Student: The target is a bacterial phospholipid-binding protein of the PBP family.

Target sequence: MSMTIRSEAFDDGRAIPRRYSDDGEDVSPPLAWSDLPEGTRELALIVDDPDAPTPEPWVHWVLCKVPADVQALAEGLPGSPKLNTPSGARQGKNSWGGDGYRGPAPPRGHGTHHYHFQLYALDAPLQTSAGLDKGSLLRAMQGHILARAELVGTYQR

Starting binder: DERDIFEWQLRPMREILENLRRRRRSGSSSSSEDGRSQRRRLLILLEYYAKYGEDYFKKYPNDEDAREFRRIFDELMEELNRQ

Computed backbone of the complex, before any changes:
């Protein structure tokens, strides 16, 4: 009922440390969540920036098939389409066309951008296709979402 | 600033191009509905970038970033047609 997602690296609504941005090491931040709905089989995560000067939000991370018994992600997940840890997890294309996480990289002088870490609890295992991205993940999740939770981080250049 | 946003576009365009080429060399091209949707979304993005740069190019016709934008844009369109 009150599923939450958080990071030990930044509070909701607060700045994402430089380490997790294009200005730093550009590694994924650590994440943790709690209070998953009963019946959750898998989790998925989409991170995007609706403040980007683009026709659609700029996608920074697509992750799915995270087992329901996984409670957290360590920082610095590898940029590959298949992950060993969490076992069975998959990463899709970000808006740069790469696999996995890319950190904040807003235009200079464009003000504060808001990066939405959107967690989804799903009632069934997903069938993923080749070319996984935000769009295909949203289509695959249709009708399966038990809950959503959001963590917002900010970044400015 | 219009210049800051235009300049910002160049790096994502280069990386998209590099990633498209890497996929082609590895044989990962897609003809599925998901692949066609991804191509369509990229074309929409490129159209947006072209419109955004139109007035910039008129104001600064000798700008090196504008010329690089044109080269990368043309290469992206060529690569998409090969996918």
């Amino acid at each position: 009922m009150s599923m939450t997602i958080r990071s030990e690296a930044f509070d909701d609504g607060r700045a994402i440390p430089r380490r997790y941005s294009d200005d730093g090491e550009d590694v994924s931040p650590p994440l943790a969540w709690s209070d998953l709905p009963e019946g959750t089989r898998e989790l998925a995560l989409i991170v995007d920036d609706p403040d980007a000067p683009t026709p659609e939000p700029w996608v920074h991370w697509v992750l799915c098939k995270v087992p329901a018994d996984v409670q957290a992600l360590a920082e610095g997940l590898p940029g590959s389409p298949k992950l060993n840890t969490p076992s069975g997890a998959r990463q899709g294309k970000n808006s740069w066309g790469g696999d996995g996480y890319r950190g904040p990289a807003p235009p200079r002088g464009h003000g504060t951008h808001h990066y939405h870490f959107q967690l989804y609890a799903l009632d069934a295992p997903l069938q993923t296709s080749a070319g996984l991205d935000k769009g295909s993940l949203l289509r695959a999740m249709q009708g399966h979402i038990l809950a959503r939770a959001e963590l917002v981080g900010t970044y400015q250049r | 600033d219009e210049r800051d946003i235009f300049e910002w576009q160049l790096r994502p365009m280069r990386e998209i191009l590099e990633n498209l080429r890497r996929r082609r060399r590895s044989g990962s091209s897609s003809s599925s509905e998901d692949g066609r949707s991804q191509r369509r979304r990229l074309l929409i993005l490129l159209e947006y970038y072209a419109k955004y740069g139109e007035d910039y190019f008129k104001k600064y016709p000798n700008d090196e970033d504008a010329r690089e934008f044109r080269r990368i844009f043309d290469e992206l369109m060529e690569e998409l047609n090969r996918q």

Tutor: All the structures and binding effects we discuss come from computational prediction, not from laboratory measurement.

Student: The binder's Tyr49, in helix 2, just grazes the target's Thr54 and Trp58. Tyr49→Glu would impair recognition of the target. True?

Tutor: True, predicted recognition is severely impaired, and the starting design remains the baseline. The variant has no reliable docked position, so its contacts are unknown. A charge may be unwelcome beside the largely nonpolar Trp58, or the tyrosine ring may support the binder's fold.

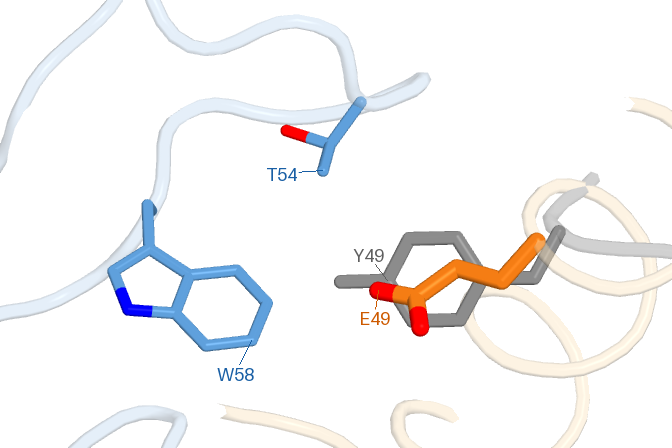
Tyr49→Glu near the target's Thr54 and Trp58, with the old side chain in gray, the new one in orange and target residues in blue. These views use one predicted model apiece and draw its polar contacts as dashes; the discussion ignores those that don't recur across predictions.

Student: Gln38, also in helix 2, lies against the target's Gly131 and Asp133, hydrogen bonding to the former's backbone and to the latter. Is the Gln38→Lys variant predicted to bind weaker than the baseline, or stronger?

Tutor: Much weaker, the prediction says, with no trustworthy placement on the target. Lysine might seem a natural partner for aspartate, but it is longer than glutamine and cannot accept hydrogen bonds, so it may fit poorly.

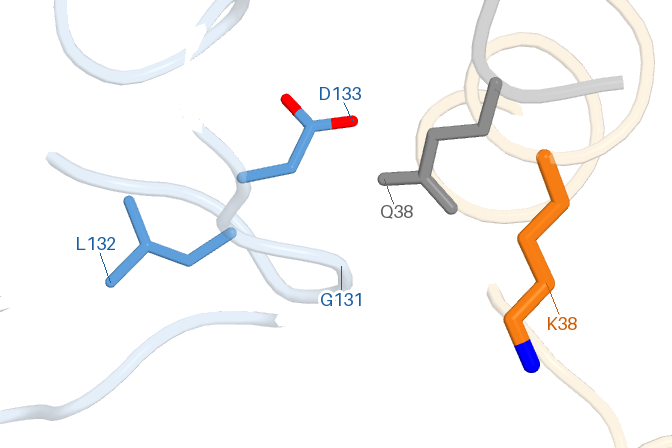
Gln38→Lys with the target's Gly131, Leu132 and Asp133.

Student: In helix 1, Ile16 rests against the target's Trp96. How would you categorise the predicted effect of Ile16→Met: affinity-enhancing, affinity-reducing or affinity-neutral?

Tutor: Predicted to be strongly affinity-reducing, with the binding geometry left uncertain. Both residues are hydrophobic, so perhaps shape matters, and methionine's long, flexible chain is a poor substitute for a compact, branched one.

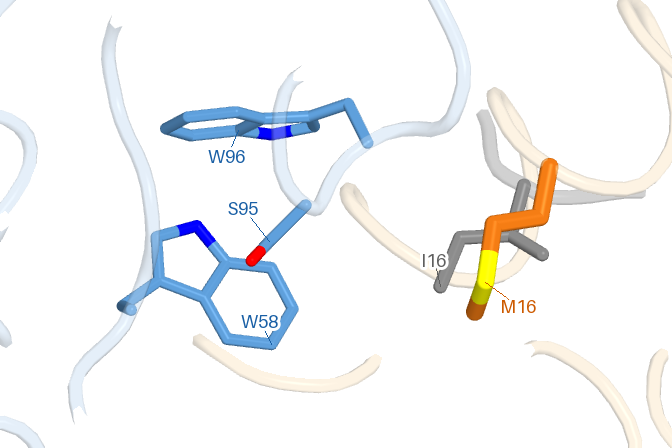
Ile16→Met with the target's Trp58, Ser95 and Trp96.

Student: Its neighbour Glu15 touches the target's Trp96 and forms a salt bridge with Arg102. Suppose someone swaps in Glu15→Ala. Is that an upgrade?

Tutor: No, a large predicted downgrade, and no convincing complex emerges. Alanine has no charge to offer Arg102 and little surface to lay against Trp96. Either loss could be responsible.

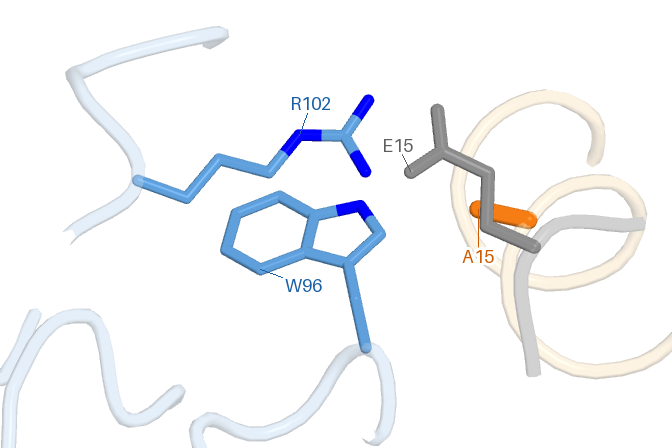
Glu15→Ala beside the target's Trp96 and Arg102.

Student: Is the interaction likely to be reinforced by Glu15→Asp, at that same spot by Trp96 and Arg102?

Tutor: No, it is predicted to be left as is, so the baseline keeps Glu15. Aspartate preserves both the Trp96 contact and the salt bridge. Set beside alanine, this suggests that the acidic group matters more than the exact length.

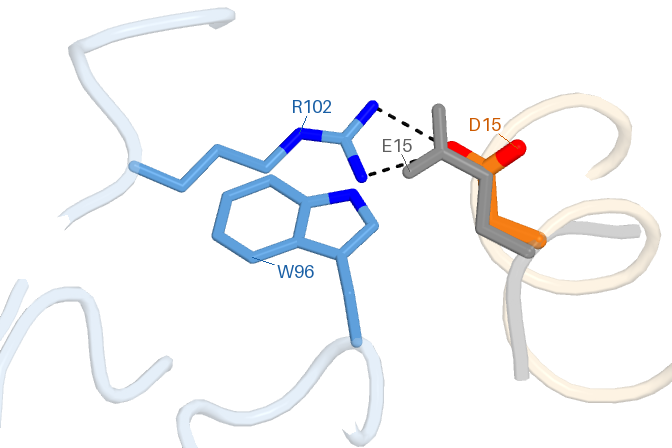
Glu15→Asp beside the target's Trp96 and Arg102.

Student: Asp4, early in helix 1, only brushes the target's Pro107 and Arg108. Is the binder worse after Asp4→Glu?

Tutor: No, it is predicted to bind better, and this becomes the baseline. Glu4 brushes the same residues just as lightly, so the contacts don't explain the gain. Its longer reach or greater preference for helices might contribute.

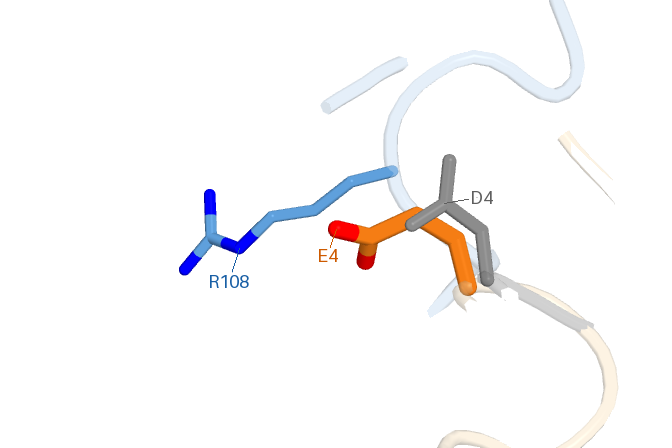
Asp4→Glu near the target's Arg108.

Student: Trp8 in helix 1 nestles against the target's Pro53, Thr54 and Pro107 and hydrogen bonds to the backbone of Ala105. I propose that Trp8→Phe impairs recognition. True?

Tutor: True, the predicted damage is large, and the binder finds no dependable position. Phenylalanine is aromatic too, but it is smaller and lacks the ring NH that donates a hydrogen bond. This proline-lined site probably wants tryptophan's breadth, its donor, or both.

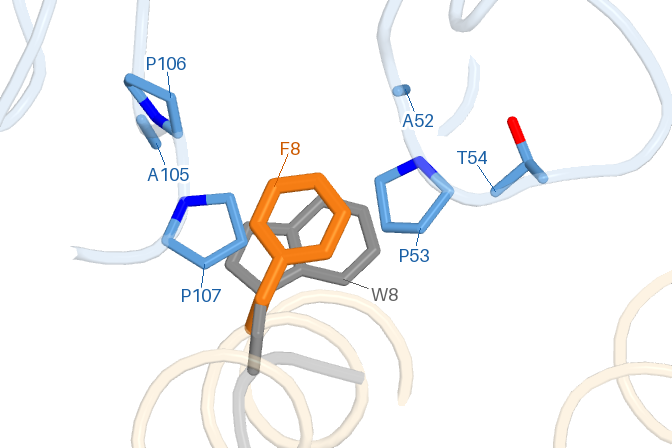
Trp8→Phe among the target's Pro53, Thr54, Ala105 and Pro107.

Student: Ser37 in helix 2 makes glancing contact with the target's Arg139. Is the Ser37→Thr variant expected to bind weaker or stronger?

Tutor: Far weaker, according to the prediction. Thr37 makes no consistent contact with the target. Losing so light a touch hardly explains the drop, though threonine's branching could crowd its neighbours or strain the helix.

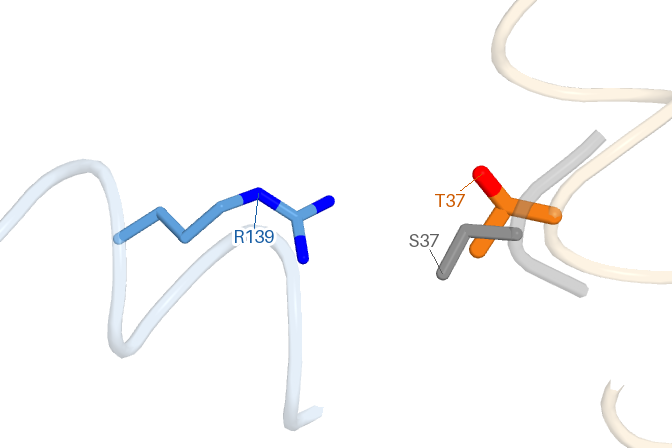
Ser37→Thr near the target's Arg139.

Student: Pro12, within helix 1, sits against the target's Trp58. Does Pro12→Asn enhance predicted affinity, reduce it or leave it alone?

Tutor: It enhances predicted affinity and joins Glu4 in the baseline. Asn12 keeps the Trp58 contact and adds a hydrogen bond to the target's Trp96. The binder's Glu4 now leans on Arg108 and its Ile5 shifts from Pro53 to Pro107, while its Arg11 leaves the target's Asp22 and Arg102. The new bond probably helps, as may removing a proline, which interrupts a helix's backbone hydrogen bonding.

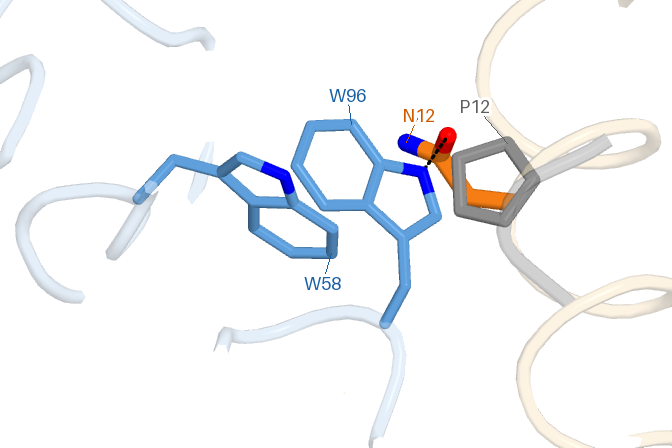
Pro12→Asn with the target's Trp58 and Trp96.

Student: Arg23, late in helix 1, lies against the target's Lys93, positive beside positive. Would Arg23→Glu be an upgrade?

Tutor: No, more of a wash in the prediction, so Arg23 stays. Glu23 does form a salt bridge with Lys93, and the binder's Arg41 is no longer near the target's similarly charged Arg139. Water may screen these charges enough that a better pairing gains little.

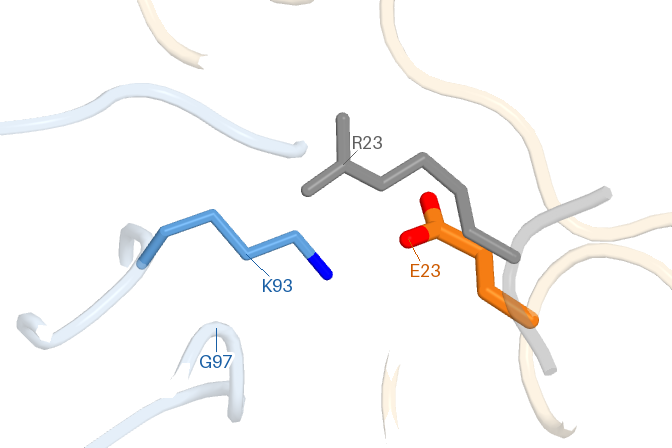
Arg23→Glu with the target's Lys93 and Gly97.

Student: Arg11 in helix 1 currently has no lasting contact with the target. Is Arg11→Lys likely to reinforce the interaction?

Tutor: No, it is expected to change little, and the baseline stands. Lys11 forms a salt bridge with the target's Asp22 but also approaches its Arg102 and Arg157. Attraction and repulsion may roughly cancel.

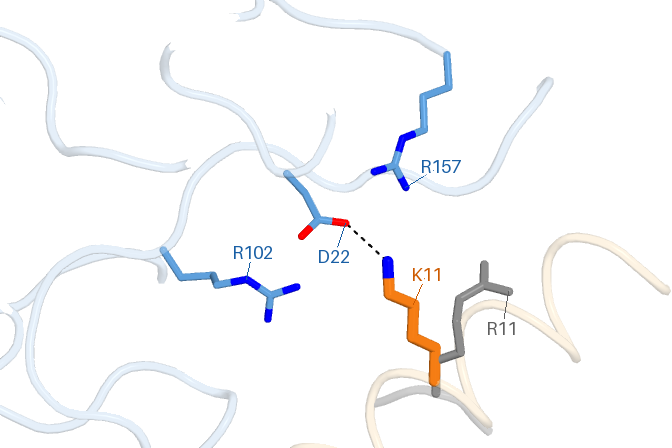
Arg11→Lys with the target's Asp22, Arg102 and Arg157.

Student: Back to Ile16, which rests against the target's Trp96. Does Ile16→Leu make a worse binder?

Tutor: No, a better one by prediction, and Leu16 is carried forward. It only skims the target's Ser95, Trp96 and Gly97, but other contacts shift. The binder's Gln9 hydrogen bonds to the Pro53 backbone, Arg11 regains Asp22, and Asn12 settles against Trp96. Its Leu45 and Tyr48 stop pressing on the target's Thr54 and Pro53, respectively. Leucine may seat the helix better while keeping the compact branching that methionine lacks.

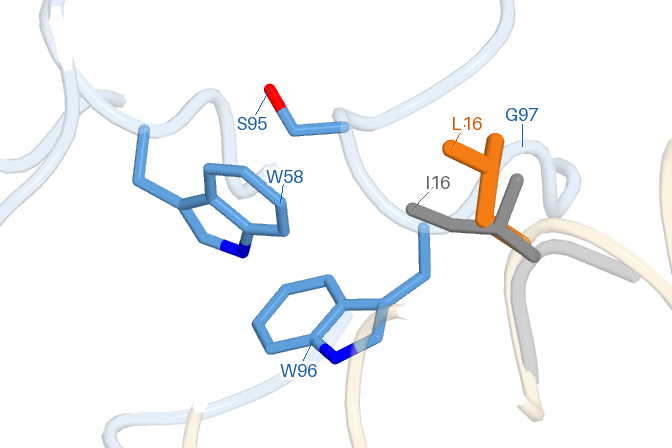
Ile16→Leu with the target's Trp58, Ser95, Trp96 and Gly97.

Student: Ser29, in the loop between helices 1 and 2, has no regular partner on the target. True or false: Ser29→Arg impairs recognition.

Tutor: False; predicted recognition stays steady, and Ser29 remains. Arg29 just reaches the target's Ala130, while the binder's Arg11 loses its bridge to Asp22. This loop position probably lies too far out to matter much.

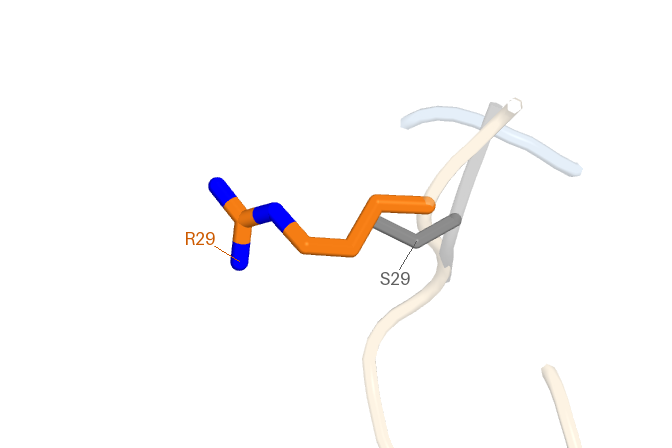
Ser29→Arg, with no target residue close enough to be drawn.

Student: In the present baseline, Gln38 simply rests against the target's Asp133. Is the Gln38→Lys variant predicted to bind weaker or stronger in this setting?

Tutor: Again the prediction is much weaker. Lys38 touches Asp133 and hydrogen bonds to the target's Gly131 backbone, but no salt bridge appears. The binder's Leu45 moves from Pro55 to Thr54 and its Tyr48 returns to Pro53, while hydrogen bonds from its Gln9 to Pro53 and its Asp34 to Ser136 vanish. Accommodating lysine may push helix 2 out of its preferred position.

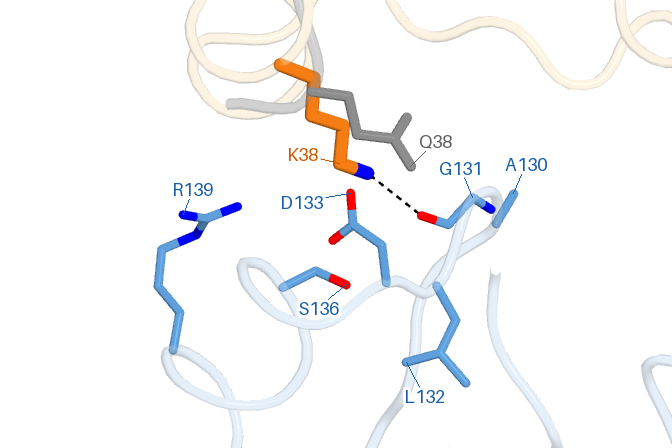
Gln38→Lys with the target's Gly131, Asp133, Ser136 and Arg139.

Student: Met13 in helix 1 makes no sustained contact with the target. Which category does Met13→Gly fall into?

Tutor: Sharply affinity-reducing, the prediction says. Gly13 doesn't engage the target either. The binder's Trp8 gains contact with Trp58 and its Arg23 bonds to the Gly97 backbone, but its Gln9, Asp34 and Leu45 lose their holds on the target's Pro53, Ser136 and Pro55. Glycine tends to loosen helices, and methionine may help fill the binder's core, so the harm is probably structural.

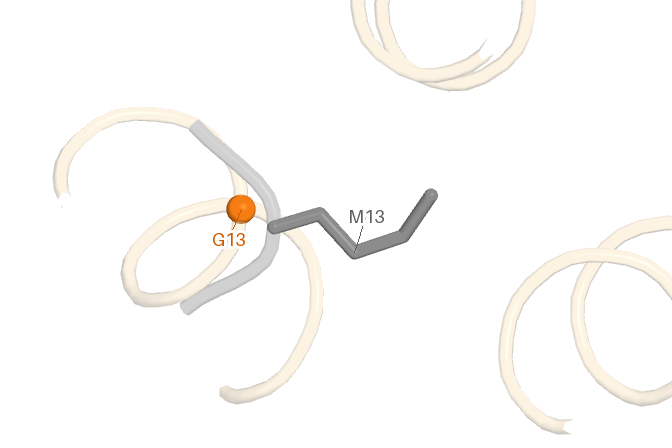
Met13→Gly, with no target residue near enough to show.

Student: Leu46 in helix 2 also stays clear of the target. Suppose we swap in Leu46→Ala. An upgrade?

Tutor: No, predicted binding is about even, and we keep Leu46. Ala46 stays clear too, although the binder's Arg11 and Asp34 lose their links to the target's Asp22 and Ser136. Alanine suits helices, which may make this trimming tolerable. Those links also seem dispensable here.

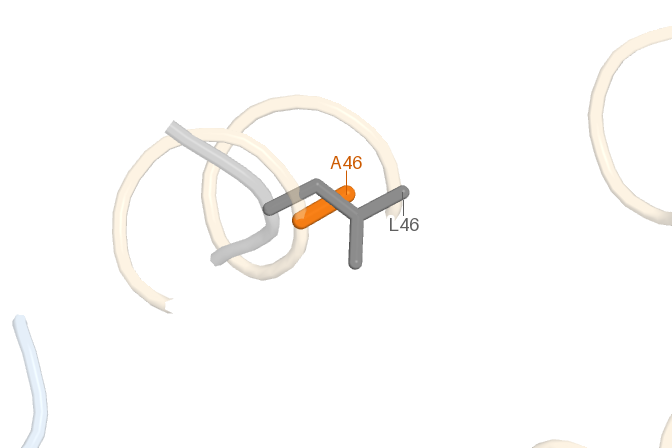
Leu46→Ala, with no target residue within drawing range.

Student: Next door, Leu45 lies against the target's Pro55 and Trp58. Is Leu45→Asn likely to reinforce the interaction?

Tutor: No, it is predicted to undermine it. Asn45 hardly reaches either residue. The binder's Trp8 and Tyr49 close in on Trp58 and its Tyr48 touches Pro53, but Gln9 and Tyr48 lose their hydrogen bonds to that proline's backbone. A small polar amide probably covers this nonpolar patch less well than leucine.

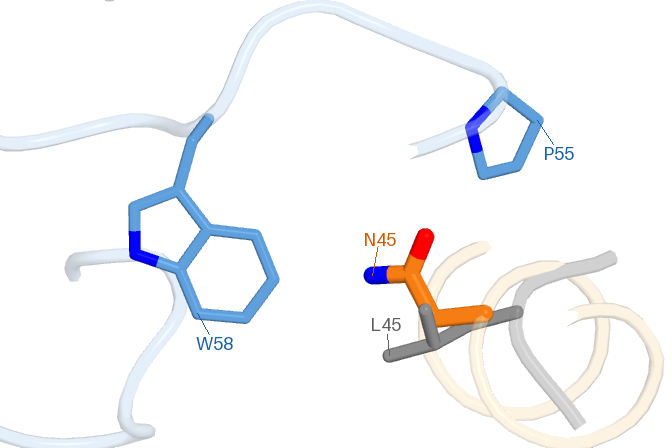
Leu45→Asn with the target's Pro55 and Trp58.

Student: Glu4 now leans on the target's Arg108. Is the binder worse after Glu4→Met?

Tutor: No, it is expected to bind about the same, so Glu4 stays. Met4 lies against Arg108 too, and the binder's Arg23 gains a hydrogen bond to the target's Gly97 backbone. Since glutamate beats aspartate and methionine matches glutamate, length or helix preference seems more important here than charge.

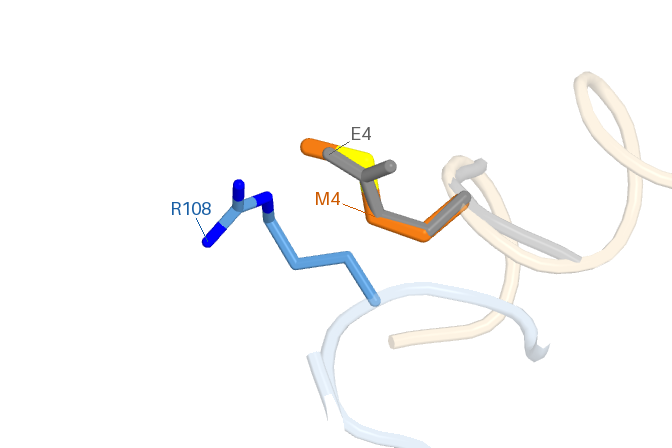
Glu4→Met beside the target's Arg108.

Student: Which design comes out best overall?

Tutor: The one with Asp4→Glu + Pro12→Asn + Ile16→Leu. It is predicted to bind far better than the start, and its interface is modelled with confidence.

Final binder: DEREIFEWQLRNMRELLENLRRRRRSGSSSSSEDGRSQRRRLLILLEYYAKYGEDYFKKYPNDEDAREFRRIFDELMEELNRQ

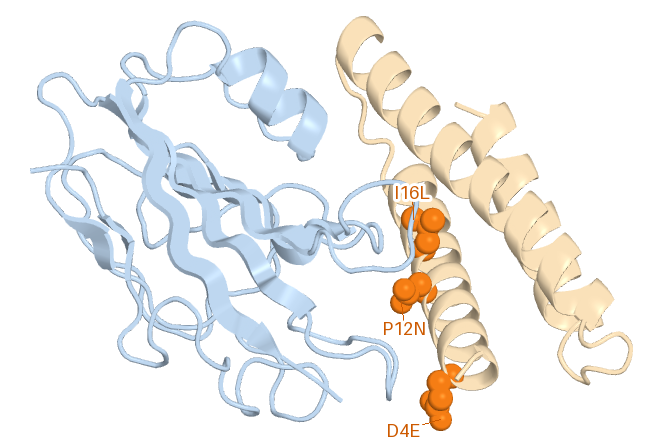
The whole final complex, with the target in pale blue, the binder in pale orange and the side chains that differ from the start as orange spheres.

Student: So what does this target want from a binder?

Tutor: On helix 1, the predictions favor tryptophan at 8, fitted against the target's Pro53, Thr54 and Pro107 and bonded to the Ala105 backbone. They favor asparagine at 12 by Trp58 and Trp96, an acid at 15 for Arg102, leucine at 16, and a longer side chain at 4 beside Arg108.

On helix 2, they favor leucine at 45 over the target's Pro55 and Trp58, glutamine at 38 against Asp133, serine at 37 by Arg139, and tyrosine at 49. The binder's Ile5, Gln9, Asn19, Glu33, Asp34, Ile44 and Tyr48 also contact the target, but no variant tests them.

The predictions argue against shrinking binder positions 8 or 45 to phenylalanine or asparagine, respectively, and against glycine at 13, alanine at 15, methionine at 16, threonine at 37, lysine at 38 and glutamate at 49. New salt bridges at 11 or 23 bring no clear predicted benefit, so shape and sound helices appear to count for more than added charge pairs.